The target is the CheC domain protein from Peptoclostridium.

Target sequence: MEYIDSFVEAGSQILTSMAQLECNMREPYFIDNELNAENVVIMVGVTGELKGHAMLSMNEGLAKGIASKMMMGMPVETLDDMAKSALSELTNMVMGTTATKLEGKGLSIDITPPSLMTGERLSVSNDAIKTVCIPIETDLGDINFNVSIKNK

Starting binder sequence: EIEEIFKLRFKVALRFFKHFLRKLYKAIEEFRKNGSEKAKKEVKELYEKAYALLKRIIEMLKQ

Folding the sequences together gives this model.
């Protein structure tokens, strides 16, 4: 996927700067079928010259750790409304930075407000769009940055 | 660029603090309307969270 570099760079930049994570961005790979479920998923729609969606997927413990980092280390014991807002804001910054990087490459996209989902075993099924997974190893655990987009 | 990241993190933290304040205000109004123990507990919890976040923001400014 030609545009994946912008997603990788934006994810690395924002997770490092705003969530203060030490990130090892692993080699992206295609997912042909159903994604393995995680406890927390934040999904953002993509429109414009690219169409589809992107998501961050992580376990609940990591999600709480990120929310805490966003709130200057304040302890986060549950994924309450504020913690969910922190995760949505982080995802929004990742996608906003991605959009800026894509603009620099001549591609204009718009992003939708994030949708946050939680569960014990979330599964994501799709109808047609292949997904690229960007595995992100962090000092607090693993994040999957899944990008399901195609040219319009 | 460290200074720009600090400013952005500070702005984000202030946004969360303002959000806690808005929730706190709503909880206080609900308590005034009906006096429920649920509303009273929520006021206390939101106050404590807002205060904790404010203290961390102030500590950030001292660095």
């Amino acid at each position: 996927m030609e545009y994946i570099d912008s997603f990788v760079e934006a994810g690395s930049q924002i997770l490092t700067s705003m969530a203060q994570l030490e990130c090892n961005m692993r080699e992206p790979y295609f997912i042909d079928n159903e994604l393995n479920a995680e406890n927390v998923v934040i999904m953002v729609g993509v429109t414009g010259e690219l169409k589809g969606h992107a998501m961050l997927s992580m376990n609940e413990g990591l999600a709480k750790g990120i929310a805490s980092k966003m709130m200057m280390g304040m302890p986060v014991e549950t994924l309450d409304d504020m913690a969910k807002s922190a995760l949505s804001e982080l995802t929004n910054m990742v996608m906003g930075t991605t959009a800026t990087k894509l603009e620099g490459k001549g591609l204009s996209i718009d992003i939708t407000p994030p949708s946050l989902m939680t569960g014990e075993r979330l599964s994501v099924s799709n109808d047609a769009i292949k997904t690229v997974c960007i595995p992100i190893e962090t000092d607090l655990g693993d994040i999957n940055f899944n990008v399901s987009i195609k040219n319009k | 660029e460290i200074e720009e990241i600090f400013k952005l993190r500070f702005k984000v933290a202030l946004r969360f603090f303002k959000h806690f304040l808005r929730k706190l205000y709503k909880a206080i109004e609900e308590f005034r309307k009906n006096g429920s123990e649920k509303a009273k507990k929520e006021v206390k919890e939101l106050y404590e969270k807002a205060y904790a976040l404010l203290k961390r923001i102030i500590e950030m400014l001292k660095q």

All structures and binding effects described here are computed, and none has been measured.

## Mutant 1

Together, L8E, F20Y and K49G are predicted to favor complex formation. The starting binder has no reliable pose, whereas this mutant settles onto the target. On the binder's first helix, E8 lies against target M18 and Y20 against target M82. On its second helix, G49 only grazes target M74. Removing a long, charged side chain there may make room for the methionines, but no swap is tested alone. This mutant becomes the parent sequence.

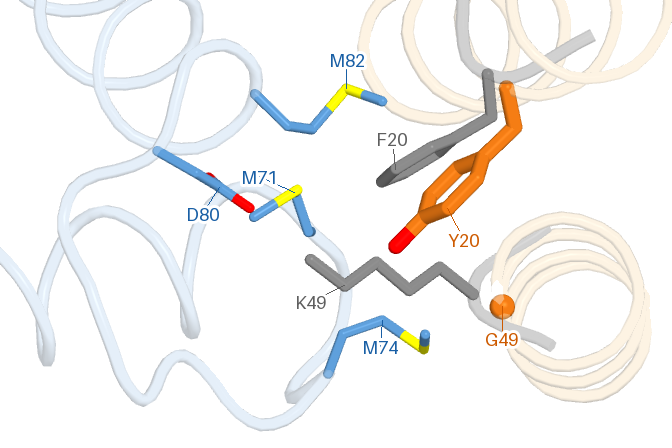
F20Y and K49G near target M71, M74, D80 and M82, with old side chains in gray, new ones in orange and target residues in blue. Each close-up shows one of several predicted models, with close polar atoms joined by dashes; the text follows the consensus of the predictions, so the two can differ.

## Mutant 2

I5R, R15H and R56Q versus the parent sequence: a large predicted advantage to the parent. In the parent, binder I5 packs against target S17, and binder R15 forms a salt bridge with target E89. Binder R56 lies along target loop residues M72, G73 and M74, hydrogen bonding to the backbone of M72 and G73. The mutant has no dependable pose. Histidine is shorter than arginine and mostly neutral, so losing the salt bridge is one plausible cause.

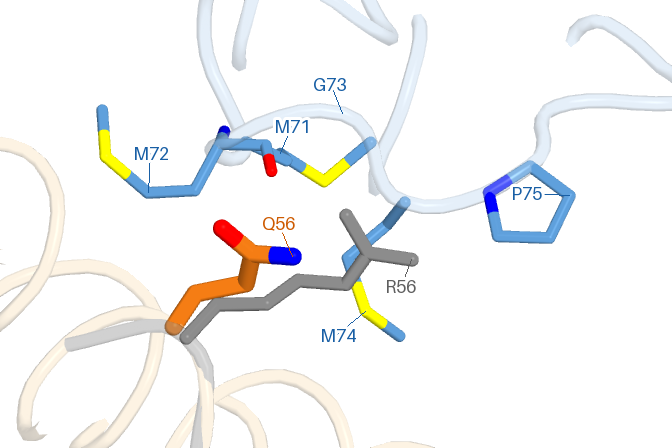
R56Q beside target M71 through P75, with the mutant laid onto the parent's pose.

## Mutant 3

Summary for V12T, G49F and R56I: a predicted setback, again without a convincing pose. Binder V12 normally sits against target M18 and M93, and threonine puts a hydroxyl into that greasy spot. Phenylalanine adds bulk at binder position 49, near target M74, and an isoleucine side chain cannot make R56's hydrogen bonds. Any of these could contribute.

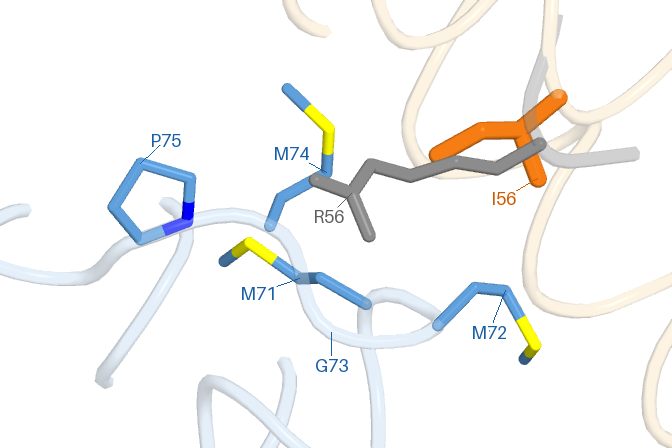
R56I beside target M71 through P75.

## Mutant 4

Swap in F10L and F16L, and the result is a stronger predicted binder. Binder position 10 makes no steady contact before or after. Binder L16 keeps the phenylalanine's contacts with target M82, S85 and A86 but trades M71 for M70. Binder L53 shifts from target M74 to M71, and binder V12 leaves target M18. The smaller leucine may let the helices nestle closer among the methionines. Both swaps are kept.

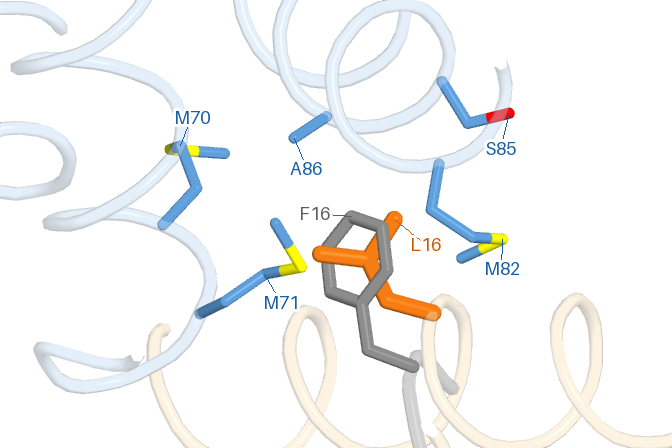
F16L among target M70, M71, M82, S85 and A86.

## Mutant 5

R9P with A13V seems to diminish predicted affinity sharply, leaving no reliable pose. In the parent, binder R9 rests on target M18 and Q20, and binder A13 on target M72. Proline lacks a backbone NH and valine branches close to the backbone, so both may strain the first helix where it meets the target.

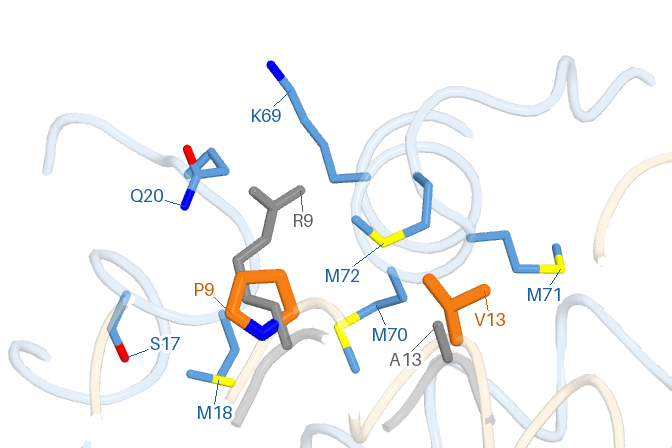
R9P and A13V near target S17, M18, Q20 and M72, with the mutant laid onto the parent's pose.

## Mutant 6

R15M, L16F and A52P are expected to disfavor complex formation strongly, and no clear pose emerges. Methionine cannot replace binder R15's salt bridge to target E89. Proline probably disrupts the second helix where binder A52 touches target M74. Phenylalanine at binder position 16 is compatible with a pose in mutant 1, so it seems unlikely to explain the whole loss.

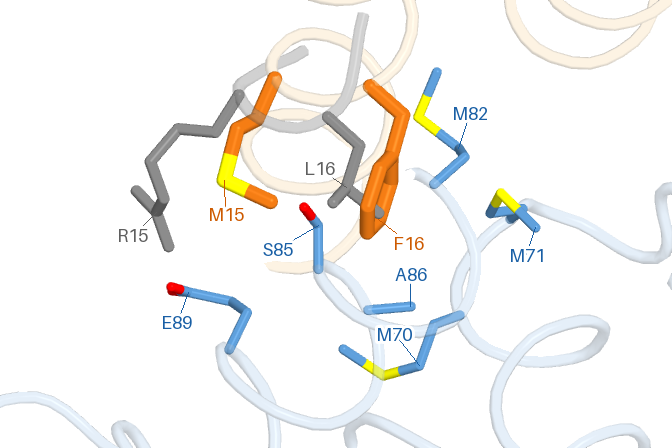
L16F and R15M facing target M70, M71, M82, S85, A86 and E89.

## Mutant 7

R9M and R56K versus the parent sequence: the modelled advantage goes to the parent by a wide margin. Both swaps look mild, yet the mutant finds no settled pose. Methionine keeps much of binder R9's length but offers little polarity beside target Q20. Lysine keeps binder R56's charge but lacks the flat end group that may suit target M72 and G73.

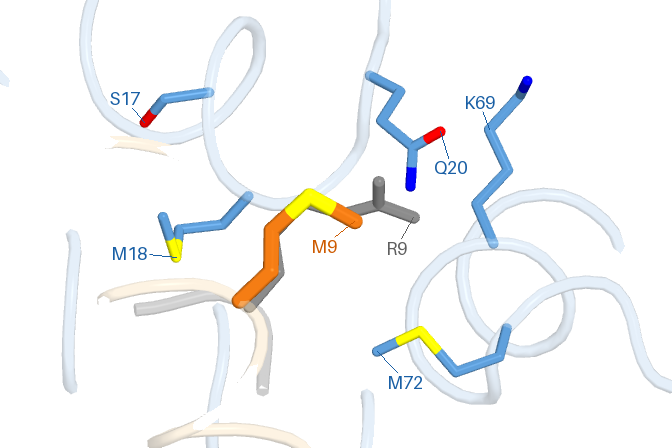
R9M near target S17, M18, Q20, K69 and M72.

## Mutant 8

Summary for H19E and E45K: a predicted improvement. Binder E19 still packs on target M82, though the histidine's hydrogen bond to target S85 is gone. Binder K45 just reaches target D80, where E45 had no steady contact, and binder K23 loses its salt bridge to target D81. A positive charge near the target's aspartates may help, but these contacts do not clearly explain the gain. Both swaps carry forward.

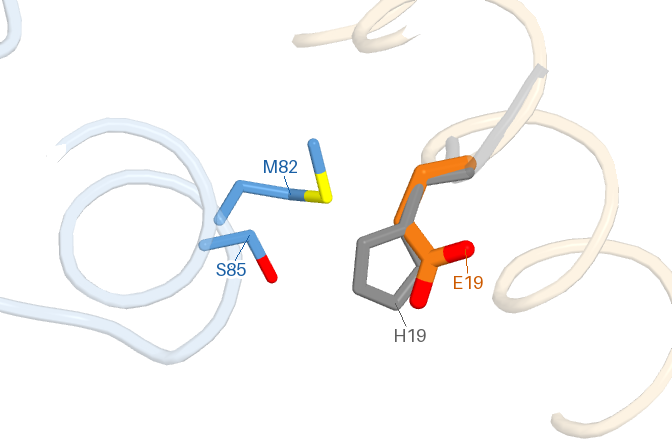
H19E beside target M82 and S85.

## Mutant 9

Swap in E1S and the binder is predicted to bind more strongly. Neither residue at the binder's N-terminus touches the target steadily, so contacts offer no explanation. Serine often caps the start of a helix, which could steady the fold. S1 joins the parent sequence.

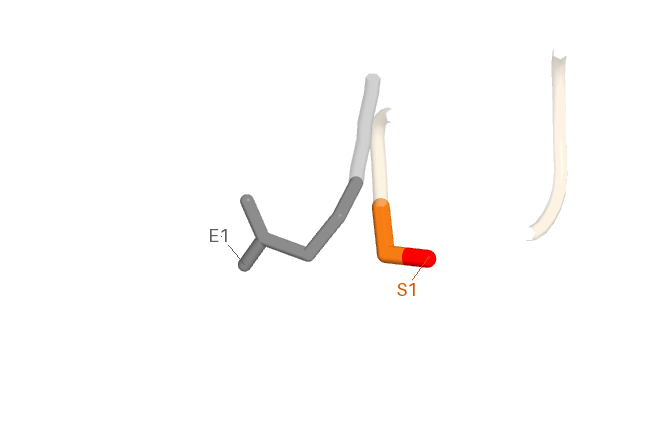
E1S, with no target residue close enough to be drawn.

## Mutant 10

L46R seems to leave predicted affinity about where it was. Binder L46 has no steady target contact, whereas R46 forms a salt bridge with target D81. Binder K23 also pairs with that aspartate, and binder E19 hydrogen bonds to target S85. However, binder K45 gives up the packing and salt bridge it makes with target D80 in the parent. These exchanges may simply cancel, and L46 stays.

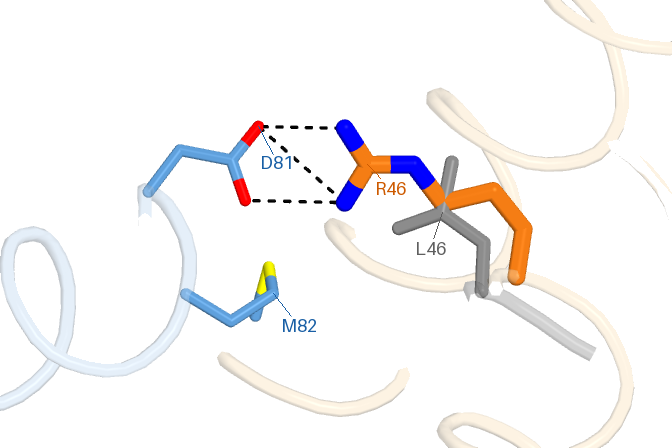
L46R beside target D81 and M82.

## Mutant 11

Y20L with L53V is predicted to disfavor complex formation heavily, and the pose becomes uncertain. In the parent, binder Y20 spans target M74 and M82, while binder L53 meets target M71. Both replacements are hydrophobic but smaller, so they may leave gaps against these methionines.

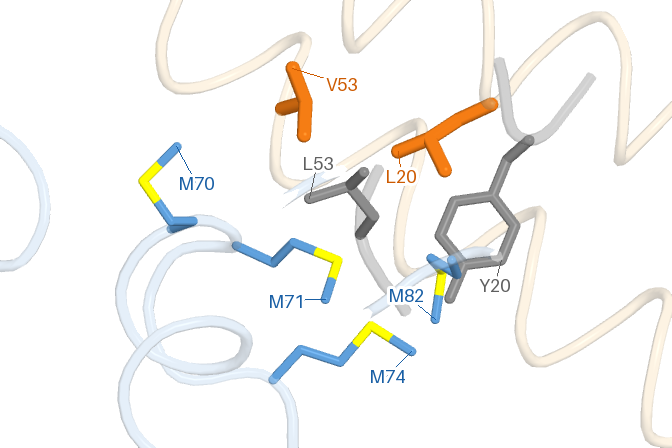
Y20L and L53V near target M70, M71, M74 and M82.

## Mutant 12

R15Y, K23E and R56E versus the parent sequence: a large computed advantage to the parent. Binder Y15 packs on target E89 but cannot form a salt bridge. Binder K23, which lay against target M82, becomes a negative charge close to target D81. Binder E56 keeps contact with target M72 but loses G73. Removing positive charge opposite an acidic surface, and adding repulsion, probably accounts for much of the loss.

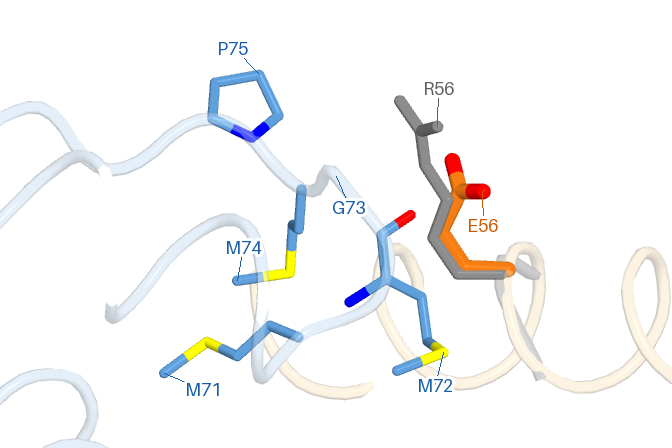
R56E beside target M71 through P75.

## Mutant 13

Summary for I5L, R9I and L53F: a major predicted setback, with a shifted pose. Binder position 5 moves from target S17 to Q13. Binder I9 keeps only target M18, losing the arginine's contact with M72 and its packing and hydrogen bond with Q20. Binder F53 reaches target M72 as well as M71, but binder A13 loses M72. New polar contacts from binder E19 and K23 evidently do not compensate. As in mutants 5 and 7, R9's long, polar side chain may be hard to replace.

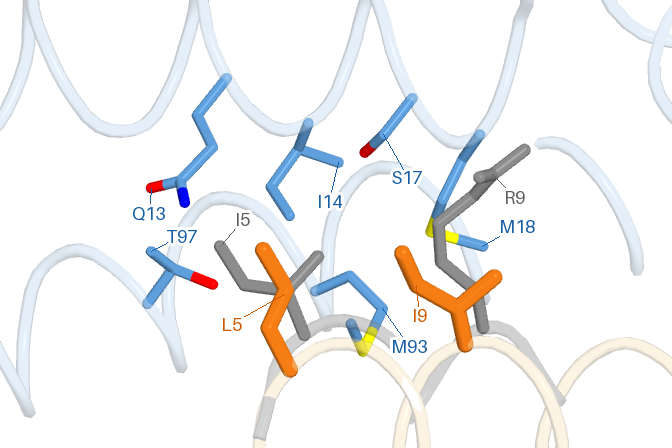
R9I and I5L near target Q13, S17, M18 and M93, with the old binder laid onto the new pose.

## Mutant 14

Swap in K45R and L53Y, and the model gives a weaker binder. Binder R45 retains the salt bridge to target D80 but not the lysine's packing. Binder Y53 spreads from target M71 onto M72 and M74, while binder V12 loses the contact it has with target M18 in the parent. The ring may nudge the binder out of place. Together with the valine and phenylalanine mutants, this hints that leucine is the best size for position 53, although each comes with other swaps.

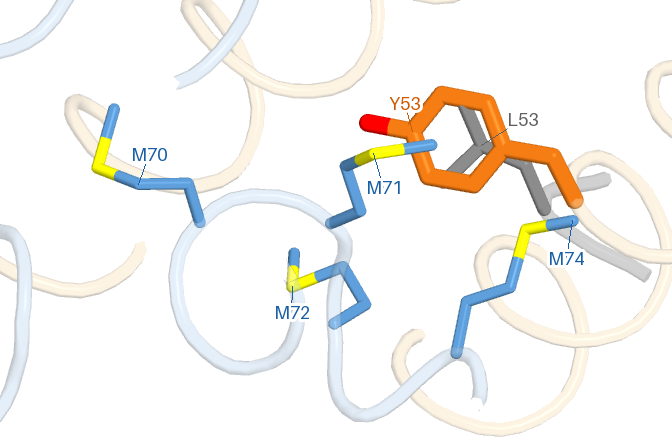
L53Y among target M70, M71, M72 and M74.

## Mutant 15

E48N, A52S and R56H seem to enhance predicted affinity. Binder position 48 stays clear of the target, and binder S52 touches target M74 as alanine did. Binder H56 covers target M72 and G73, as arginine did, and adds M74. Binder E19 gains a hydrogen bond to target S85, while binder L16 loses target M70. Histidine and arginine share a flat, nitrogen-rich end group, which may suit this loop better than glutamine, isoleucine, lysine or glutamate. All three swaps are kept.

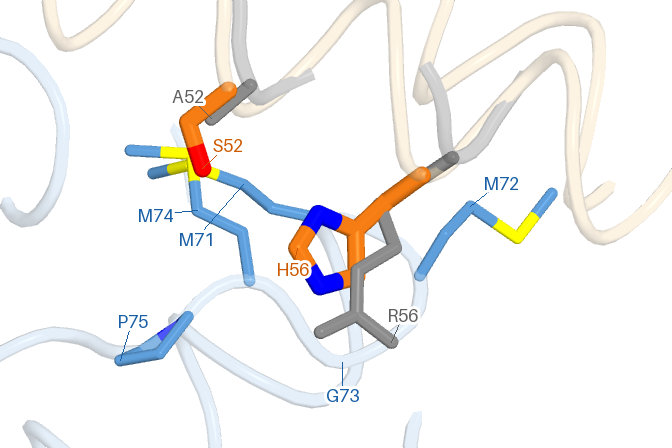
R56H and A52S beside target M71 through P75.

## Mutant 16

L16I, E19Q and S52A are expected to disfavor complex formation markedly. Binder I16 keeps target A86 but leaves M82 and S85 for M70, M71 and E89. Binder Q19 loses the packing on target M82 and the hydrogen bond to S85, and binder A52 only brushes target M74. Despite some new contacts, binder I5, V12 and Y20 lose target S17, M18 and M74, respectively. Isoleucine's branching near the backbone may reseat the first helix.

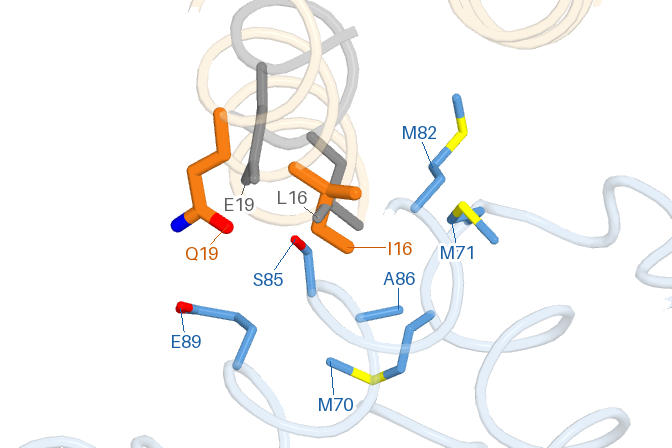
L16I and E19Q near target M70, M71, M82, S85, A86 and E89.

## What the target wants

Mutant 15 is the best design overall, with a confidently modelled interface and far better predicted binding than the start.

Final binder sequence: SIEEIFKERLKVALRLFKEYLRKLYKAIEEFRKNGSEKAKKEVKKLYNGAYSLLKHIIEMLKQ

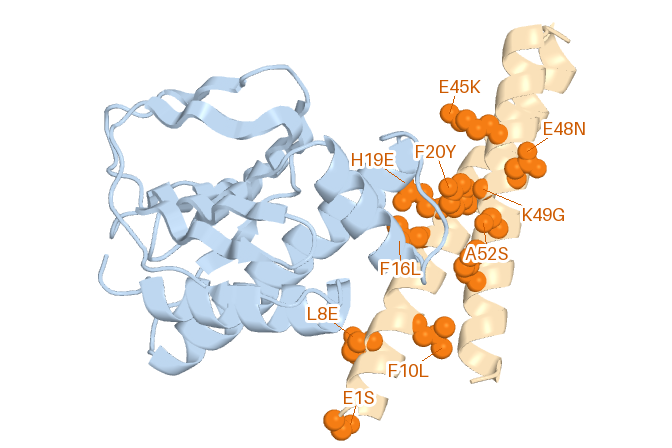
The final complex, with the target in pale blue, the binder in pale orange and side chains that differ from the start as orange spheres.

The predictions favor a snug fit to a methionine-rich surface, though most preferences are inferred from grouped swaps. At the center, they favor binder leucines at 16 and 53, against target M82, S85, A86 and M71, and a large aromatic Y20 across target M74 and M82. Binder V12 supplies a small hydrophobic contact with target M18 and M93. Small residues suit binder positions 13, 49 and 52, near target M72 and M74, and a flat histidine or arginine suits binder position 56 along that loop.

Around this core, the predictions favor binder R9 reaching target Q20, binder R15 pairing with target E89, and binder E19 against target M82 and S85. Lysines suit binder positions 23 and 45, near target D80 and D81, though an extra salt bridge from position 46 brings no computed gain. The changes to avoid are prolines in the binder's helices, negative charge beside target D81, loss of binder R9 or R15, and reshaping of the two central leucines.